# Substitutions in an antibody Fv against a bacterial four helix bundle protein

Target, a bacterial four helix bundle protein: MRTEKSIVYKKAFDFSVRIVNLHKYLSDEKREYTLGKQVLRSGTSIGANIREGLEGQSRKDFVAKLSIALKEAAETEYWLELLNATEILEERIAKSLLTDVKEIIEILNSIIKTTRNSVDSK

Starting Fv, with heavy chain (HC) and light chain (LC) each numbered sequentially: VH: EVQLVQSGAEVKKPGESLKISCKGSGYSFTSYYIGWVRQMPGKGLEWMGYIYPYNSETRYSEKFKVQVTISADKSISTAYLQWSSLKASDTAMYYCARAKKGLFIPDAFDVWGQGTLVTVSS VL: DIVMTQTPLSLSVTPGQPASISCRSSQSVQFSSRYNLLHWYLQKPGQSPQLLIYEASNRFSGVPDRFSGSGSGTDFTLKISRVEAEDVGVYYCMQSRQEPLTFGQGTKVEIK

In silico complex, binder last:
Amino acid sequence: MRTEKSIVYKKAFDFSVRIVNLHKYLSDEKREYTLGKQVLRSGTSIGANIREGLEGQSRKDFVAKLSIALKEAAETEYWLELLNATEILEERIAKSLLTDVKEIIEILNSIIKTTRNSVDSK
Amino acid sequence: EVQLVQSGAEVKKPGESLKISCKGSGYSFTSYYIGWVRQMPGKGLEWMGYIYPYNSETRYSEKFKVQVTISADKSISTAYLQWSSLKASDTAMYYCARAKKGLFIPDAFDVWGQGTLVTVSS
Amino acid sequence: DIVMTQTPLSLSVTPGQPASISCRSSQSVQFSSRYNLLHWYLQKPGQSPQLLIYEASNRFSGVPDRFSGSGSGTDFTLKISRVEAEDVGVYYCMQSRQEPLTFGQGTKVEIK
């Protein structure tokens, strides 16, 4: 649990760094400010919500925060797909970022499942 | 320590099949691309393709797309390069290499295997 | 395909003297105003390639500070401030801006 939480937080933080750099690229090279803001907010919120969950006092609060992180990850997927479909963002970059966020989603789902099973057993 | 260790040298005849391996250790194997690079005797380096072991996503240089198959088994941290029917012109040194992570992927190849010499002669 | 052209193809250097290798791409390998997706490798005799410089100017971990990279867009340079015996081998530039990833033809550096 602790090592798994630390792993997903590290991956989410690394993803947030990539998202910040994506926002700089969209602003500086594409002059895309509106969609850039949206992907920045949702993409960086994944790690923020995981961090809040790690600092929480209960397993119920932890699951709630990780569930919010999942919603932010799904929203981030949408923005990345839209940026690629409109040709603002190249396929190689979009696909790479989508792969990162999908991995985070899989890890979050696994953690939530494991934590709910632990709570229900007692 | 991060390492890529390749299978040993091969001596084959035209028409035979071959699968060579590249085992990663000392890092999260599923978090990095693995590329394959060919070096013909006395010649320079040629990129053949890469795989992302997390999801088995593969990309090929058009020159090699029909000639080889790139695959991975993430459960044993191993990537593969294989031929269904070797030709004398496949005689070369083959390297695997891990791609450095950054905003743009694949980036530079930061860790290289030791190479696998494949000799195809009648 | 982006063609990478290195000059010179061969270089003989007296130990302790500087060396300079040029790499020119047939089209820009600049990803953004901040990033050029151009990398330098050294292949020592009998060894696999090793990364020296990534993204035009960043030294990879453990690479001596006598190695430096510069340039942008289509024109790039690798400099060795004082060539040592261990620096012999073939130097390659590579672009990762677009697929297929492509290498220069190599520059052989020898000690004279």

All structures and effects reported here are computed by a predictive model, not measured.

## Step 1: HC G102S

Relative to the starting Fv, G102S makes the predicted interaction neither stronger nor weaker. HC Gly102, in CDR-H3, hydrogen bonds to target Arg18 through its backbone, whereas serine only grazes that residue. The contacts do not explain why losing the bond costs nothing. The starting Fv remains the parent sequence, the best so far and the basis for the next substitution.

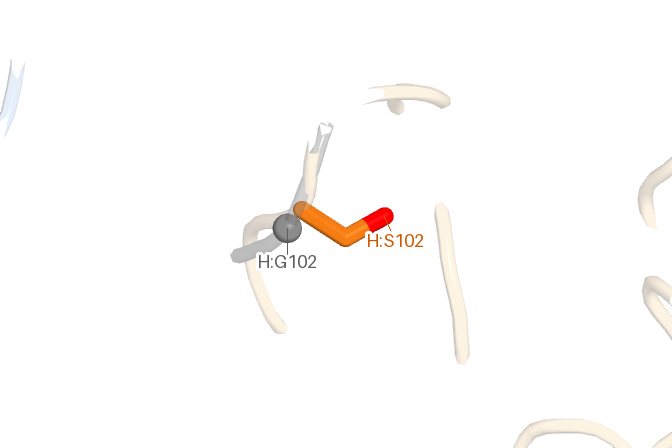
HC G102S, with the old side chain in gray and the new in orange; target residues, blue in close-ups, are too distant to be drawn here. Dashes in these pictures mark polar contacts in a single prediction; the text counts only contacts that most of the models share.

## Step 2: HC F104Y

For the F104Y variant, we expect stronger binding than the parent sequence's. HC Phe104, in CDR-H3, rests against target Arg92 and Ile93. Tyrosine preserves that packing and adds a hydrogen bond to Arg92, while HC Tyr54 gains contact with target Thr99. A polar tip plausibly suits the neighborhood of a charged arginine better than a bare ring does. F104Y is carried forward.

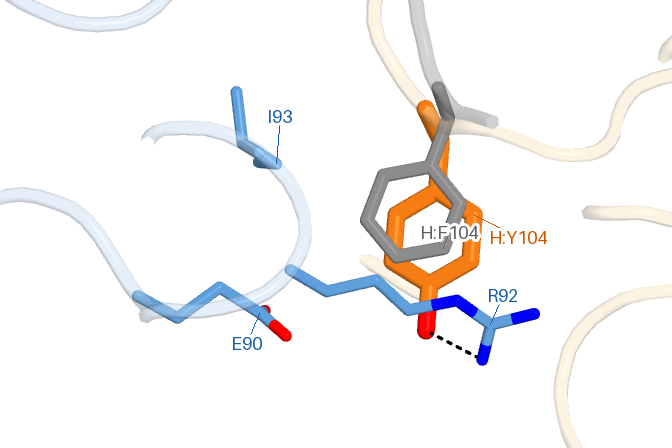
HC F104Y with target Glu90, Arg92 and Ile93.

## Step 3: HC I105P

All told, the I105P variant is predicted to bind more strongly. In the parent sequence, HC Ile105 of CDR-H3 lies against target Arg18 and Ser96, and its backbone hydrogen bonds to target Arg92. Proline keeps all but the Arg18 contact.

Elsewhere, HC Thr30 gains a hydrogen bond to target Lys11 and LC Arg97 a salt bridge to target Glu90, while HC Ser31 and Leu103 lose contacts. This mixed exchange offers no clear explanation, although proline's ring may hold the loop in a favorable shape. I105P joins the parent sequence.

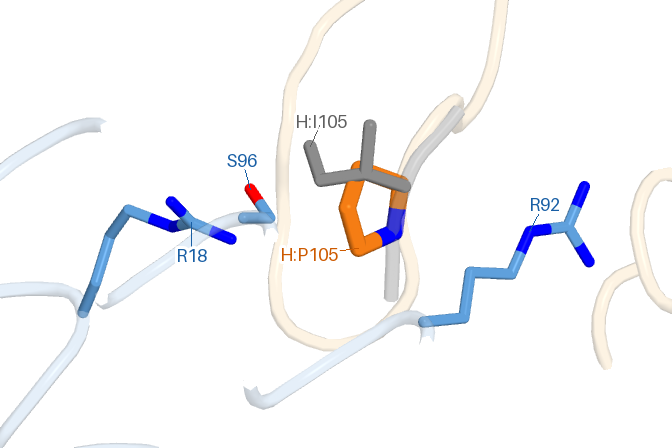
HC I105P with target Arg18, Arg92 and Ser96.

## Step 4: HC S31W

Relative to the parent sequence, S31W strengthens the modelled interaction. HC Ser31, in CDR-H1, offers only a hydrogen bond to target Lys11. Tryptophan spreads across target Lys11, Asp14, Asp100, Glu103 and Ile104 and hydrogen bonds to Asp14. The broad indole probably covers helical surface that serine cannot reach, outweighing the loss of the HC Thr30 and LC Arg97 bonds gained in step 3. S31W is retained.

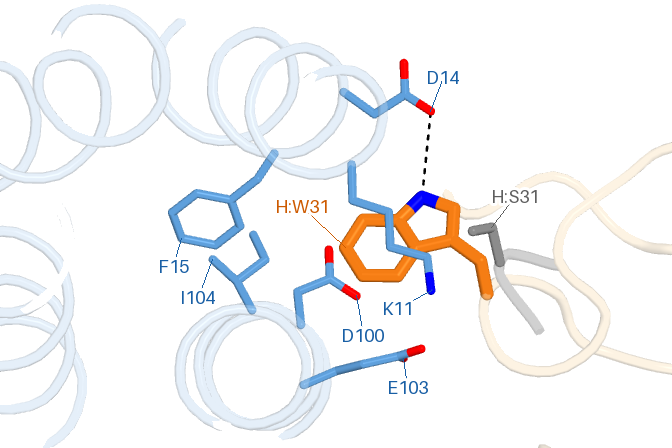
HC S31W with target Lys11, Asp14, Phe15, Asp100, Glu103 and Ile104.

## Step 5: LC R34K

For the R34K variant, we expect binding on par with the parent sequence's. LC Arg34, in CDR-L1, forms a salt bridge with target Asp28 but also lies against the positively charged target Lys24. Lysine merely brushes target Lys24 and Glu29. An attraction and a repulsion disappear together and may cancel. The hydrogen bond from HC Trp31 to target Asp14 also goes, at no evident cost. The parent sequence keeps arginine.

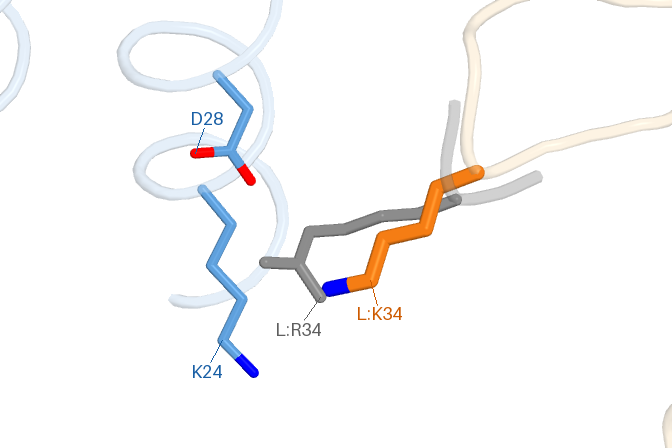
LC R34K with target Lys24 and Asp28.

## Step 6: HC S28K

Overall, the S28K variant is predicted to bind far more weakly. HC Ser28, in CDR-H1, hydrogen bonds to target Lys11, whereas lysine finds no lasting partner. Nearby, HC Trp31 leaves target Asp14 and Asp100 and picks up target Ile7 and Lys10. A long, positive side chain near Lys11 is probably repelled, and it appears to unseat the tryptophan as well. The substitution is dropped.

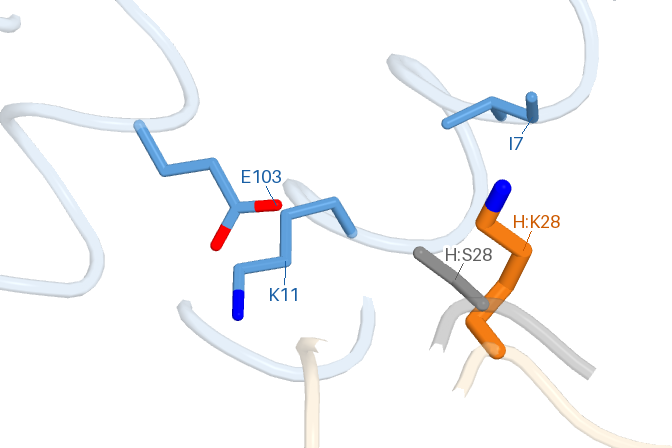
HC S28K with target Ile7, Lys11 and Glu103.

## Step 7: HC W31Y

Relative to the parent sequence, W31Y makes the predicted interaction much weaker. Tyrosine at HC position 31 still meets target Asp14 and Asp100, and its hydrogen bond goes to Asp100 instead of Asp14. However, it gives up tryptophan's contacts with target Lys11, Glu103 and Ile104. Together with step 4, this suggests that the site needs the breadth of an indole, which neither serine nor a single aromatic ring supplies. Tryptophan stays.

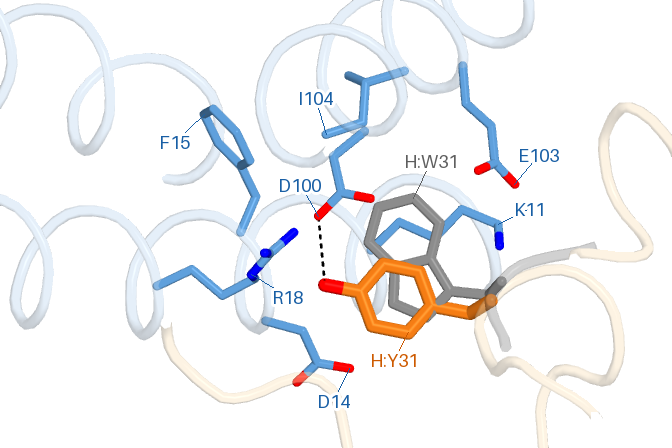
HC W31Y with target Lys11, Asp14, Phe15, Arg18, Asp100, Glu103 and Ile104.

## Step 8: HC Y54K

For the Y54K variant, we expect weaker binding than the parent sequence's. HC Tyr54, in CDR-H2, lies along target Thr99, Glu103 and Glu106 and hydrogen bonds to Glu106. Lysine forms a salt bridge with Glu106 but keeps only the packing against Glu103. Charged groups must shed water to pair, and the new bridge apparently fails to repay the loss of the ring. The parent sequence is unchanged.

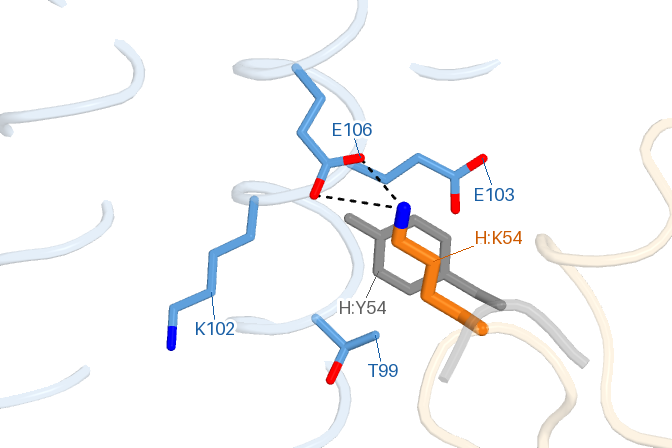
HC Y54K with target Thr99, Lys102, Glu103 and Glu106.

## Step 9: LC Y35L

All told, the Y35L variant is predicted to bind about as well as the parent sequence. LC Tyr35, in CDR-L1, sits against target Asn21 and hydrogen bonds to it. Leucine makes no persistent contact, and HC Leu103 also loses touch with Asn21, so that target residue seems to contribute little. Y35L is not adopted.

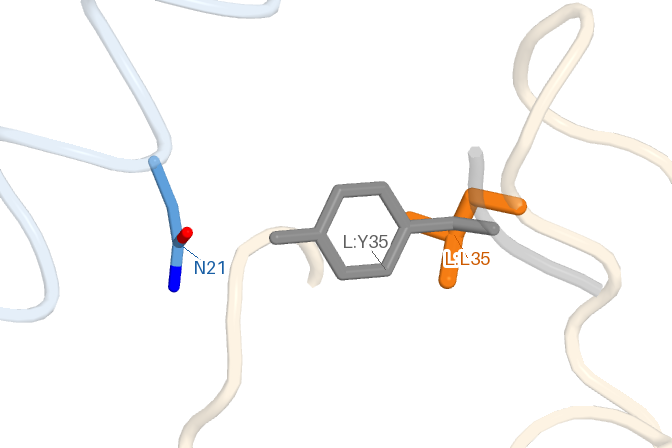
LC Y35L with target Asn21.

## Step 10: HC S28N

Relative to the parent sequence, S28N weakens the computed interaction. Asparagine leans on target Ile7 and Lys11 but lacks the hydrogen bond from HC Ser28 to Lys11. HC Thr30 bonds to Lys11 instead, and HC Trp31 loses its bond to target Asp14.

Asparagine is neutral, so charge alone cannot explain both results at this position. The Asp14 bond is also an unlikely sole cause, since step 5 loses it without penalty. More likely, the site favors serine's small size and well-placed hydroxyl. Serine remains.

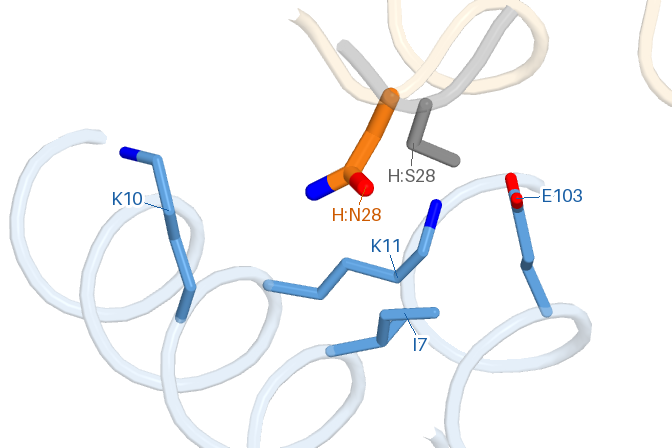
HC S28N with target Ile7, Lys10, Lys11 and Glu103.

## Step 11: LC R34S

For the R34S variant, expected binding is level with the parent sequence's. Serine gives up the contacts of LC Arg34 with target Lys24 and Asp28 and only skims target Glu29. As in step 5, a salt bridge made beside a like charge appears to bring little net benefit. R34S is not carried forward.

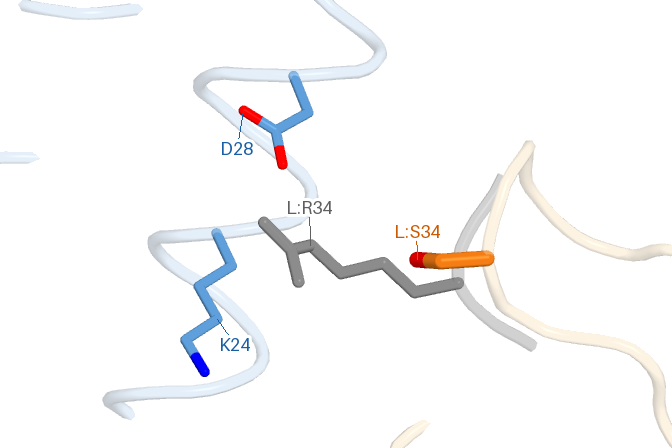
LC R34S with target Lys24 and Asp28.

## Step 12: LC Y35G

On balance, the Y35G variant is predicted to bind no differently. Removing the LC Tyr35 side chain abolishes its contacts with target Asn21. Among other shifts, the backbones of LC Ser96 and Arg97 gain hydrogen bonds to target Arg92. These may compensate, but because leucine is also tolerated, the simpler inference is that the tyrosine is dispensable. The parent sequence stands.

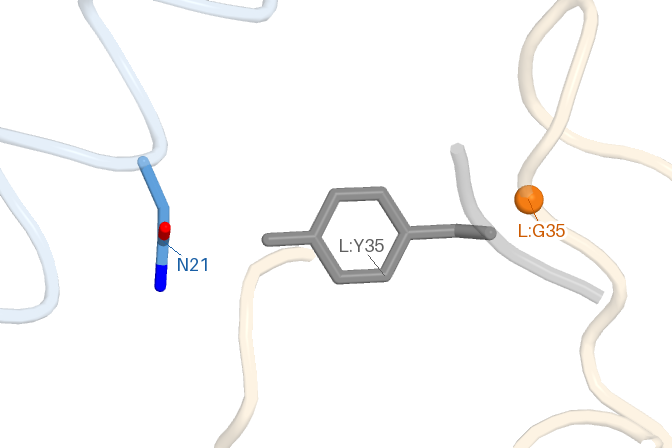
LC Y35G with target Asn21.

## Step 13: HC Y104E

Relative to the parent sequence, Y104E leaves the predicted interaction about the same. HC Tyr104 now rests against target Arg92 and Ile93 without the hydrogen bond seen in step 2. Glutamate retains only the Ile93 contact. HC Leu103 also reaches Ile93, while HC Glu57 loses its salt bridge to target Lys95.

An aromatic ring thus seems unnecessary here. Tyrosine and glutamate share an oxygen-bearing tip that phenylalanine lacks, which may suit the surroundings of Arg92, although glutamate shows no salt bridge to it. Tyrosine is kept.

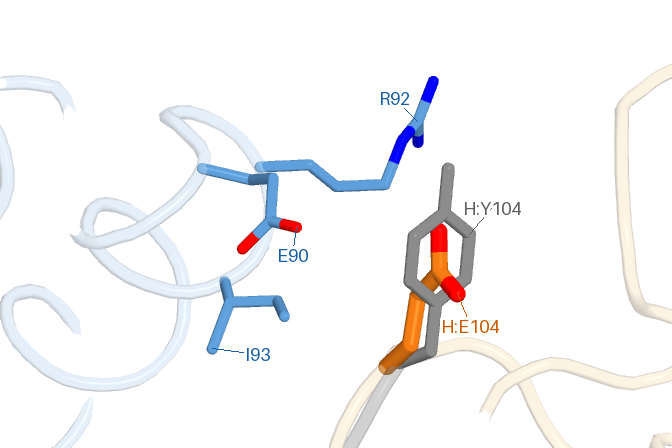
HC Y104E with target Glu90, Arg92 and Ile93.

## Step 14: LC S33E

For the S33E variant, we expect binding comparable to the parent sequence's. LC Ser33, in CDR-L1, hydrogen bonds to target Glu29 through both backbone and side chain. Glutamate keeps the backbone bond but replaces the other with a close approach of negative charges. Water may screen the repulsion, though the contacts alone do not account for the tolerance. S33E is left out.

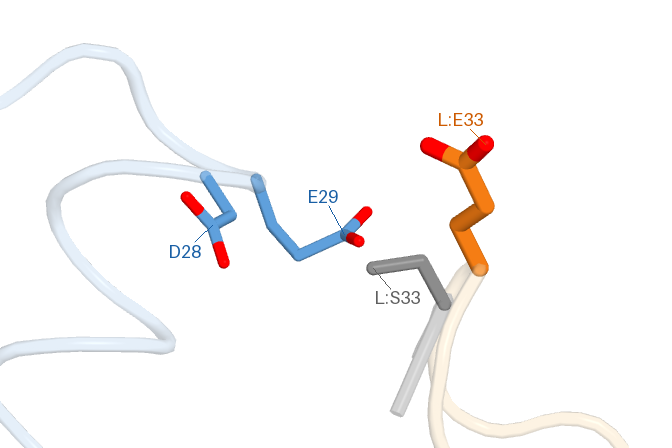
LC S33E with target Asp28 and Glu29.

## HC F104Y + I105P + S31W

The best design in the series carries HC F104Y + I105P + S31W. It is predicted to bind far more strongly than the starting Fv, and its interface is modelled with confidence.

Final sequence: VH: EVQLVQSGAEVKKPGESLKISCKGSGYSFTWYYIGWVRQMPGKGLEWMGYIYPYNSETRYSEKFKVQVTISADKSISTAYLQWSSLKASDTAMYYCARAKKGLYPPDAFDVWGQGTLVTVSS VL: DIVMTQTPLSLSVTPGQPASISCRSSQSVQFSSRYNLLHWYLQKPGQSPQLLIYEASNRFSGVPDRFSGSGSGTDFTLKISRVEAEDVGVYYCMQSRQEPLTFGQGTKVEIK

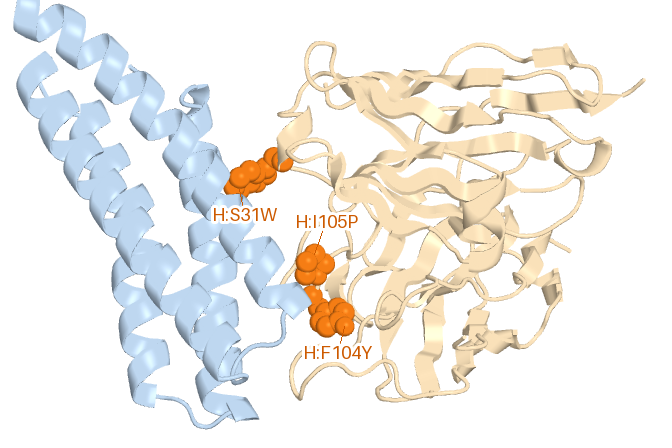
The whole final complex, with the target in pale blue, the binder in pale orange and the side chains that differ from the start as orange spheres.

## What this target wants from a binder

The predictions favor broad aromatic contact from the heavy chain: tryptophan at HC 31, spanning target Lys11, Asp14, Asp100, Glu103 and Ile104, and tyrosine at HC 54, along target Thr99, Glu103 and Glu106. At HC 28 they favor a small serine that hydrogen bonds to target Lys11. In CDR-H3, near target Arg92, they prefer proline to isoleucine at HC 105 and tyrosine to phenylalanine at HC 104, where glutamate does about as well as tyrosine.

HC 102 and LC 33, 34 and 35 tolerate the substitutions tried, even when hydrogen bonds or a salt bridge disappear. The predictions argue against lysine or asparagine at HC 28, a smaller side chain at HC 31, and trading the ring at HC 54 for a lysine salt bridge.